Minibinder design against a Shinella response regulator

The target is a response regulator from Shinella, or possibly one domain of it.

Target sequence: MRKVLVVEDEVLIRLTLVDALHEAGFDVLDTGSAEHAIEIINAQTIHLLFTDIQLPGKLTGLDLAHRVFERFPDAGIIVASGRIQPMSTDLPPAAKFFSKPFGFDEIIACFKGMNRP

The site centres on a target helix carrying hydrophobic V11, L12, I13 and L15, then T16 and acidic D19 and E23. Beside it lies a second patch, from P101 to D105. The starting design is a helical minibinder of 84 residues.

Starting sequence: SRERRLRRLEERFKGLSDEELKELQERIEEQLLEFLDRYGTEEEKEEVERIYEEERAEKELSPRERVIRIAAITQAYYEEAANQ

Structure prediction before any mutation:
Amino acid sequence: MRKVLVVEDEVLIRLTLVDALHEAGFDVLDTGSAEHAIEIINAQTIHLLFTDIQLPGKLTGLDLAHRVFERFPDAGIIVASGRIQPMSTDLPPAAKFFSKPFGFDEIIACFKGMNRP
Amino acid sequence: SRERRLRRLEERFKGLSDEELKELQERIEEQLLEFLDRYGTEEEKEEVERIYEEERAEKELSPRERVIRIAAITQAYYEEAANQ
Repeated sequence: MRKVLVVEDEVLIRLTLVDALHEAGFDVLDTGSAEHAIEIINAQTIHLLFTDIQLPGKLTGLDLAHRVFERFPDAGIIVASGRIQPMSTDLPPAAKFFSKPFGFDEIIACFKGMNRP
Repeated sequence: SRERRLRRLEERFKGLSDEELKELQERIEEQLLEFLDRYGTEEEKEEVERIYEEERAEKELSPRERVIRIAAITQAYYEEAANQ
């Protein structure tokens, strides 16, 4: 069962995405904090990351995406934002970007297509 | 399923105080209504407001049970609306 880390500070989006991922058969960890996300990334194996770019505190979702790629080069990465689309050079290789508002079905489908054996 | 959603919400909210639950309820309701204002129809917004009034009027539920039911309803509506 692939483990997804969901990093999102907006509660309704986070609760809804986590539930959708559980229903799709993923093992899910979630947090609203970039700092807590770093602790999780350091402590265990993550196969998939969903992160919003804009997060409270000093770190952004782009920072998290690069940390996951550095530690788990084969991990699937989705980055989302409601404001600014990042340049492709701002993202780790093979990371996908979604603008808000996004459909939960399209996030699930994207993750299902990632790191297939 | 709706039953698994409710159980996940029950577990997730287990450690929250009544004040924290009330704040959470208000935040998720506001977030859905704002989403519908922007991307939905007036009919959808009125339907959701009516549902919330009905849930608040239900006397057989504890305040905690009511928050969990509202959260589950809000998630389901939001997911459907966002997937359109």

All structures and binding outcomes here come from a predictive model, not from measurement. Each trial is compared with the parent, the best design up to that point.

Trial 1. Q31->E changes a helix 2 glutamine that touches target E10 and hydrogen bonds to the L12 backbone. Y78->L replaces a helix 4 ring lying against target L12, I13, T16 and F104. The pair is predicted to be harmless but no better, so the parent stays. Leucine keeps the same neighbours, while glutamate adds a bond to the target V11 backbone, a gain perhaps offset by repulsion from E10.

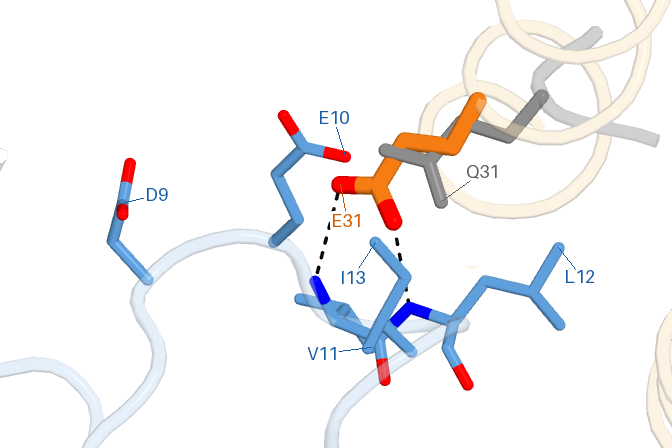
Q31->E beside target D9 to I13, with the old side chain gray, the new one orange and target residues blue. Here and below, any dashes link polar atoms that lie close in one sampled model; the discussion ignores those that don't recur across predictions.

Trial 2. F35->V shrinks a helix 2 residue resting on target P101. E79->H replaces a helix 4 acid that touches target T16 and F104 near D19 and D105. The edits are predicted to diminish binding sharply and are dropped. Histidine keeps the packing, but valine cannot reach P101, making the lost ring-to-proline contact the likelier cause.

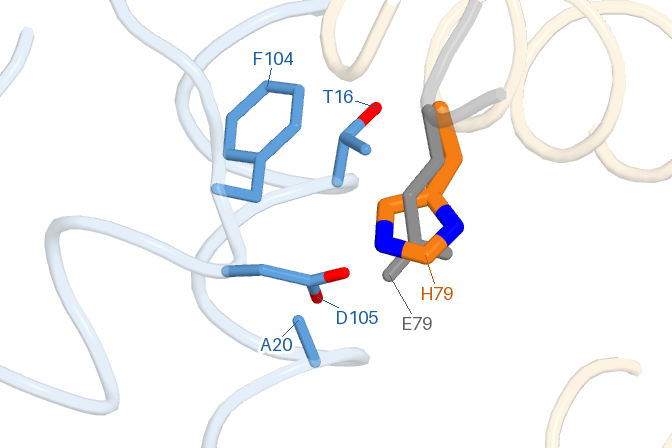
E79->H with target T16, A20, F104 and D105.

Trial 3. F13->D in helix 1 and L32->V in helix 2 alter residues that only graze target L15 and L12, respectively. The combination is predicted to be very harmful and is discarded. The variant cannot be placed reliably, so contacts offer no explanation. Losing hydrophobic bulk may disturb the binder's own fold.

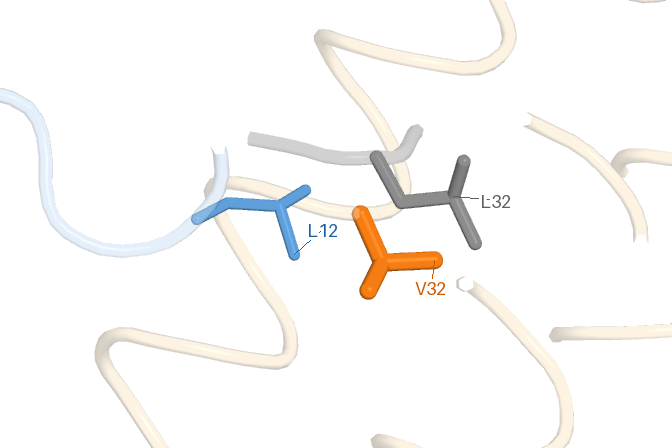
L32->V near target L12, with the variant laid onto the parent's pose.

Trial 4. S1->H changes the first residue, which makes a backbone hydrogen bond with target E23. N83->H changes a helix 4 residue that touches target G103 and bonds to the F104 and D105 backbone and the D105 side chain. Predicted binding falls steeply, and the parent stays. Neither histidine holds a contact, and binder R4 and R5 lose salt bridges. A ring probably fits poorly where asparagine meets the target backbone, though either edit could contribute.

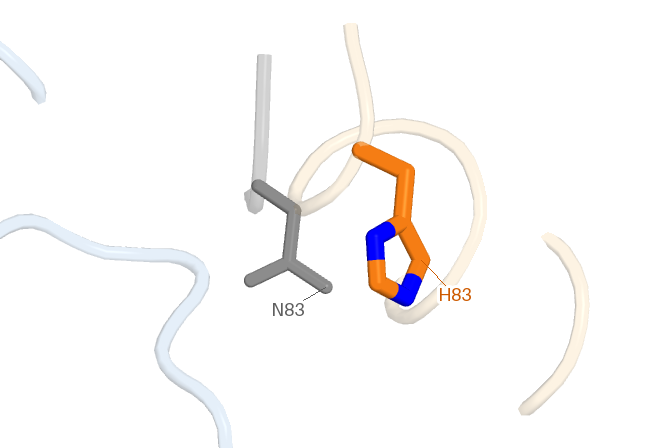
N83->H, with the parent laid onto the new pose and no target residue close enough to draw.

Trial 5. R4->Y and R8->E replace helix 1 arginines that pair with target E23, the latter also with D19. Y39->F in helix 2 and T74->I in helix 4 alter contacts with target P101 and L12, respectively. The set is predicted to diminish binding greatly and is dropped. No dependable pose emerges. Removing positive charges and adding an acid opposite an acidic patch is a plausible cause.

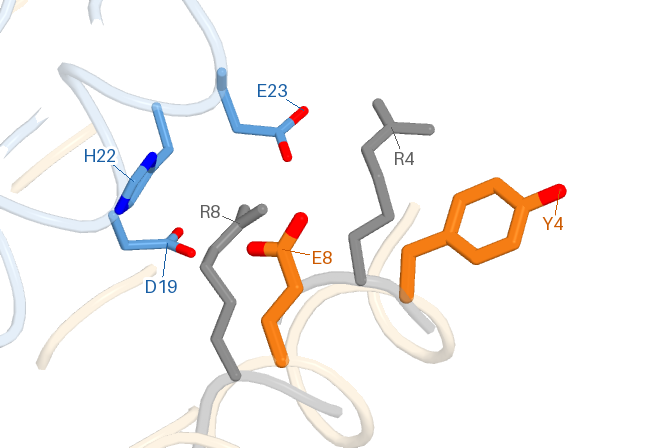
R8->E and R4->Y near target D19, H22 and E23, with the variant laid onto the parent's pose.

Trial 6. Y39->H changes a ring on target P101, and A72->S changes a helix 4 residue with no stable target contact. The pair is predicted to boost binding and is carried forward. Histidine still rests on P101 and serine gains no partner, so the contacts do not explain the improvement or show which edit supplies it.

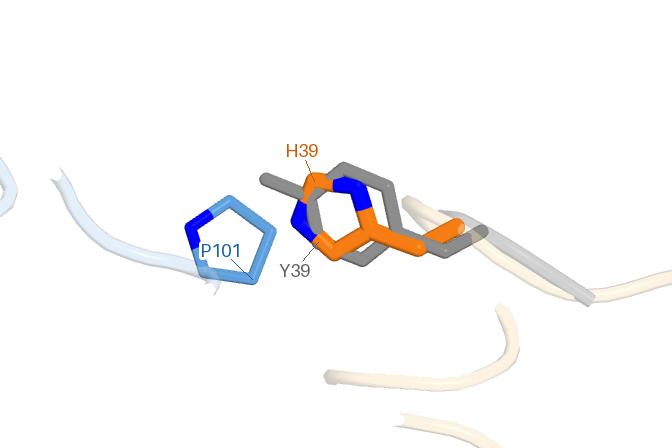
Y39->H beside target P101.

Trial 7. Q75->M, E79->R, A82->V and N83->D all lie in helix 4. On the target, the glutamine touches L15 and T16, the glutamate meets T16 and F104 near D19 and D105, the alanine touches F104, and the asparagine bonds to F104 and D105. Together the edits are predicted to be helpful, giving a new parent. Methionine lies against target L15 and D19, arginine adds A20 and a salt bridge to D105, and valine covers G103 and F104. Aspartate keeps the backbone bonds despite sitting near the like charge of target D105. Charge reversal and fuller packing probably help, but no edit is isolated.

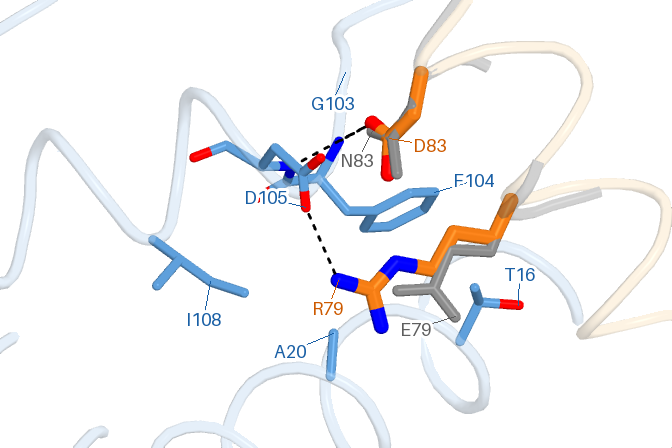
E79->R and N83->D with target T16, A20, G103, F104, D105 and I108.

Trial 8. R8->T removes salt bridges to target D19 and E23, and R12->N, also in helix 1, removes one to target D30. R27->F changes a helix 2 residue skimming target D9 and V11, while M75->Y enlarges the residue on target L15 and D19. The set is predicted to be very harmful and is not kept. The binder shifts, putting threonine on target L15, asparagine on V11 and phenylalanine on E10, with tyrosine bonding to D19. Lost charge pairing or the added bulk may drive the shift.

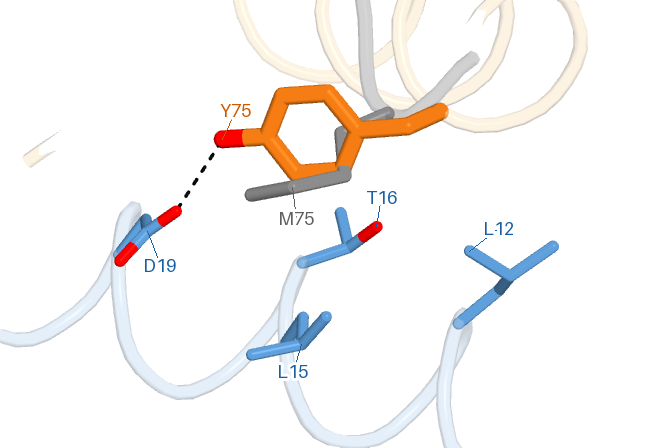
M75->Y with target L12, L15, T16 and D19.

Trial 9. F35->Y and H39->Y change both rings that touch target P101. Predicted binding is essentially unchanged, and the parent stays. Both tyrosines keep the contact, suggesting that the proline accepts various aromatic faces and that histidine is not essential at binder position 39.

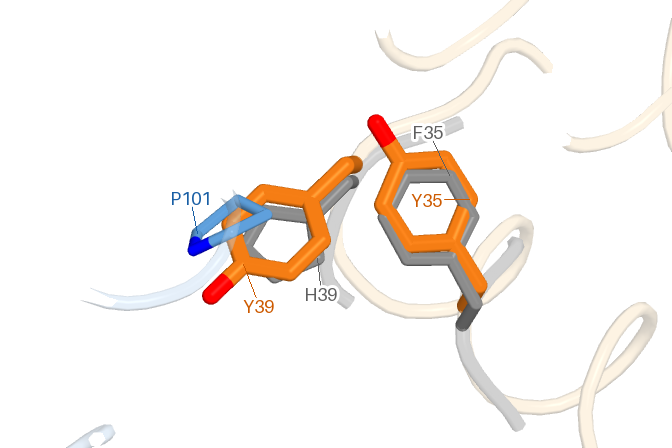
H39->Y and F35->Y around target P101.

Trial 10. R8->Q and R79->H replace arginines paired with target D19 and E23, and with D105, respectively. M75->R changes the contact with target L15 and D19, and D83->N changes the residue bonded to the target F104 and D105 backbone. The edits are predicted to diminish binding and are dropped. The new arginine pairs with target D19 but leaves L15, glutamine and histidine form no salt bridges, and asparagine bonds to the D105 side chain instead of its backbone. These losses seem to outweigh the new pairing.

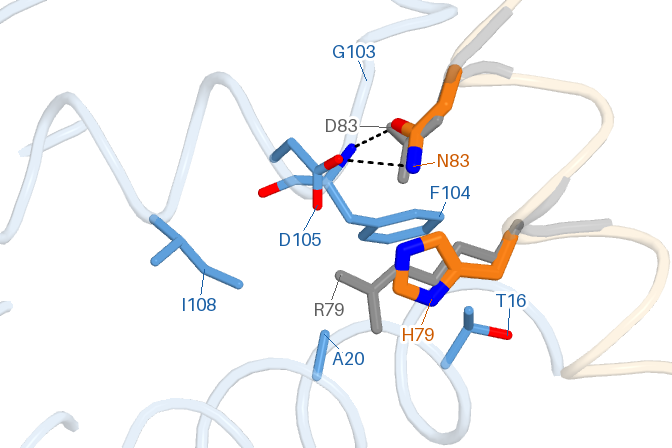
R79->H and D83->N with target T16, A20, G103, F104, D105 and I108.

Trial 11. R8->T and R12->Q replace the arginines that reach target D19 and E23, and L15 and D30, respectively. The pair is predicted to be harmless, without displacing the parent. Threonine only brushes the target, while glutamine keeps L15 and hydrogen bonds to D30. Binder L9 and F13 settle on target L15, and binder R79 pairs with target E23. These gains, with relief of repulsion from target R14, may balance the lost salt bridges.

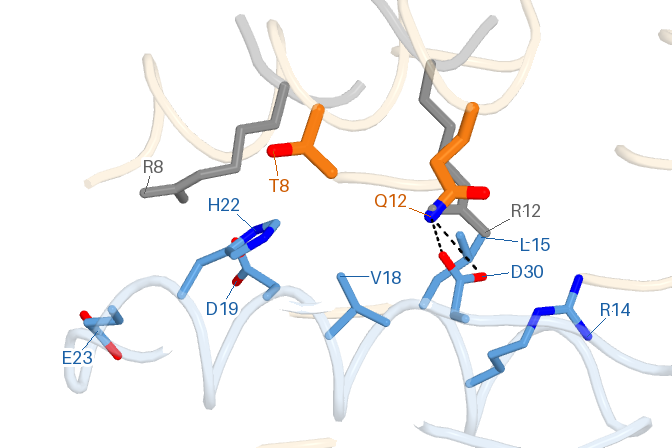
R12->Q and R8->T with target R14, L15, V18, D19, H22, E23 and D30.

Trial 12. M75->L changes the residue on target L15 and D19, and Y78->L replaces the ring spanning target L12, I13, T16 and F104. A large loss of binding is predicted, so the parent stays. Binder L75 adds target T16, while binder L78 loses target I13. Since Y78->L is tolerated in trial 1, the cause may be the branched residue at 75, or a poorer fit of leucine at 78 in the altered helix.

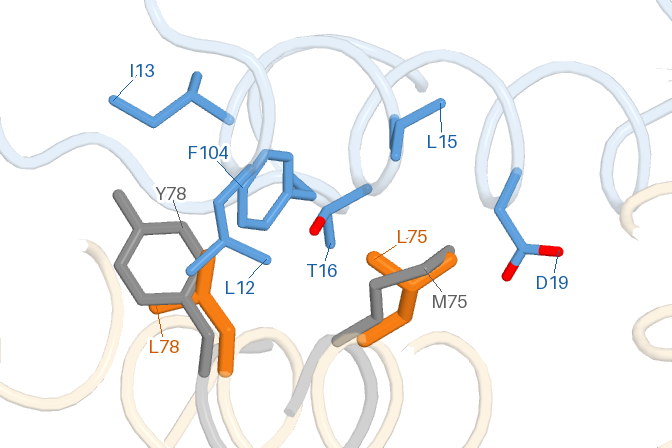
Y78->L and M75->L with target L12, I13, L15, T16, D19 and F104.

Trial 13. R12->K changes the partner of target D30, and M75->I the contact with target L15 and D19. In helix 2, L24->S and F35->S replace hydrophobic residues on target V11 and P101. The set is predicted to diminish binding severely and is discarded. The binder docks differently, with lysine pairing with target D19 and isoleucine touching T16. Binder S24 bonds to target E10, and binder S35 scarcely reaches the proline. Losing hydrophobic anchors probably releases the original pose.

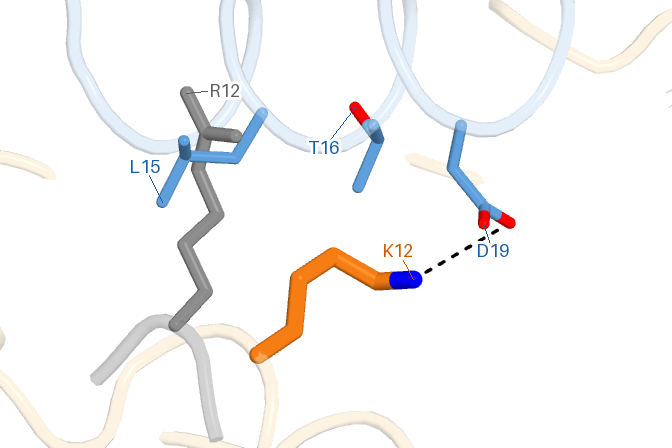
R12->K near target L15, T16 and D19, with the parent laid onto the new pose.

Trial 14. R8->M replaces a partner of target D19 and E23, and F35->L and H39->S remove both rings on target P101. Y78->F takes the hydroxyl off the ring between target L12 and F104. The combination is predicted to be harmful and is dropped. Phenylalanine keeps the tyrosine's contacts and methionine finds target V18, but neither leucine nor serine holds P101. Uncovering the proline is the likeliest cost.

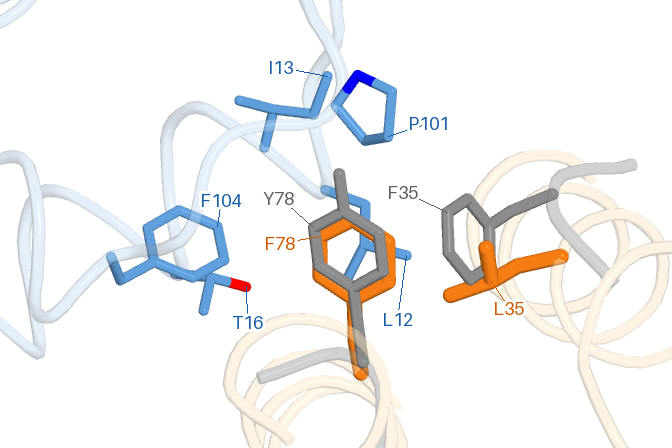
Y78->F and F35->L with target L12, I13, T16, P101 and F104.

Trial 15. R8->N shortens a partner of target D19 and E23, and M75->A trims the residue on target L15 and D19. R27->H and I28->F change helix 2 residues in light contact around target V11. Binding is predicted to diminish, and the parent stays. Histidine bonds to target E10 and phenylalanine covers V11, L12 and L15, but alanine touches only T16 and asparagine just grazes H22. The new contacts apparently do not repay the lost methionine packing and salt bridges.

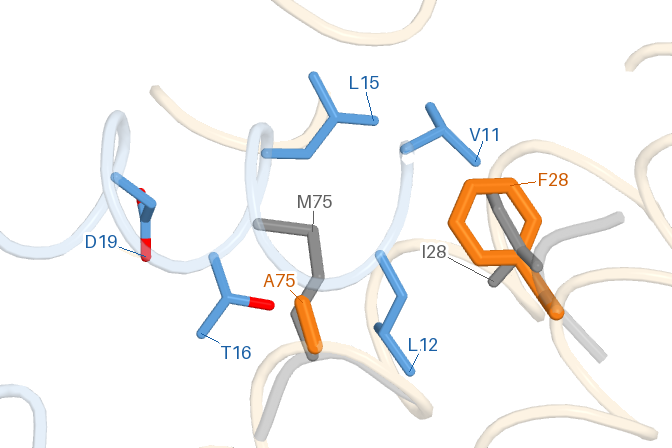
I28->F and M75->A with target V11, L12, L15, T16 and D19.

Trial 16. R4->Y, R8->N and R79->Q replace arginines that between them pair with target D19, E23 and D105. Y78->W enlarges the ring on target L12, I13, T16 and F104. The edits are predicted to be very harmful and are not kept. Tryptophan retains those neighbours, but tyrosine meets target H22, asparagine skims V18 and glutamine keeps only F104. Losing charge pairing from both helices at once may be responsible, though tryptophan's bulk could contribute.

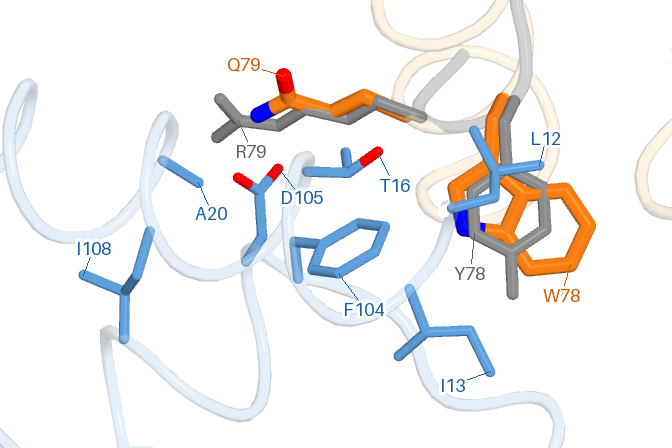
Y78->W and R79->Q with target L12, I13, T16, A20, F104, D105 and I108.

The best design is the parent from trial 7, carrying Y39->H, A72->S, Q75->M, E79->R, A82->V and N83->D. It is predicted to bind far better than the start, with a confidently modelled interface.

Final sequence: SRERRLRRLEERFKGLSDEELKELQERIEEQLLEFLDRHGTEEEKEEVERIYEEERAEKELSPRERVIRIASITMAYYREAVDQ

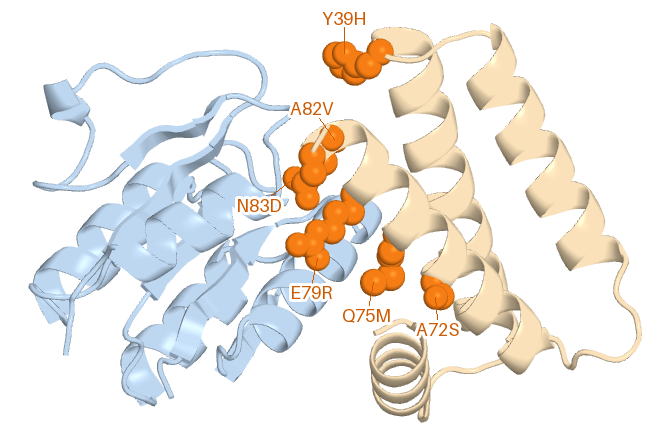
The final complex, with the target pale blue, the binder pale orange and side chains that differ from the start as orange spheres.

The predictions favor a binder that covers the target's hydrophobic patches and offers positive charge to the surrounding acids. In binder helix 4, this means methionine at 75 on target L15, a large side chain such as tyrosine at 78 between target L12 and F104, and arginine at 79 for target D105. Valine at 82 and a short hydrogen bond acceptor at 83 cover target G103 to D105. In helix 2, the favored arrangement has binder L24 on target V11, binder Q31 bonded to the target backbone, and aromatic rings at 35 and 39 on target P101.

The helix 1 arginines at 4, 8 and 12 meet target D19, E23 and D30, although threonine at 8 with glutamine at 12 is tolerated. The predictions disfavor variants that lose the ring at 35, replace methionine at 75, put histidine at 83, put an acid at 8 or 13, or strip arginines from helices 1 and 4 together. Every trial combines edits, so these preferences for single positions remain inferences.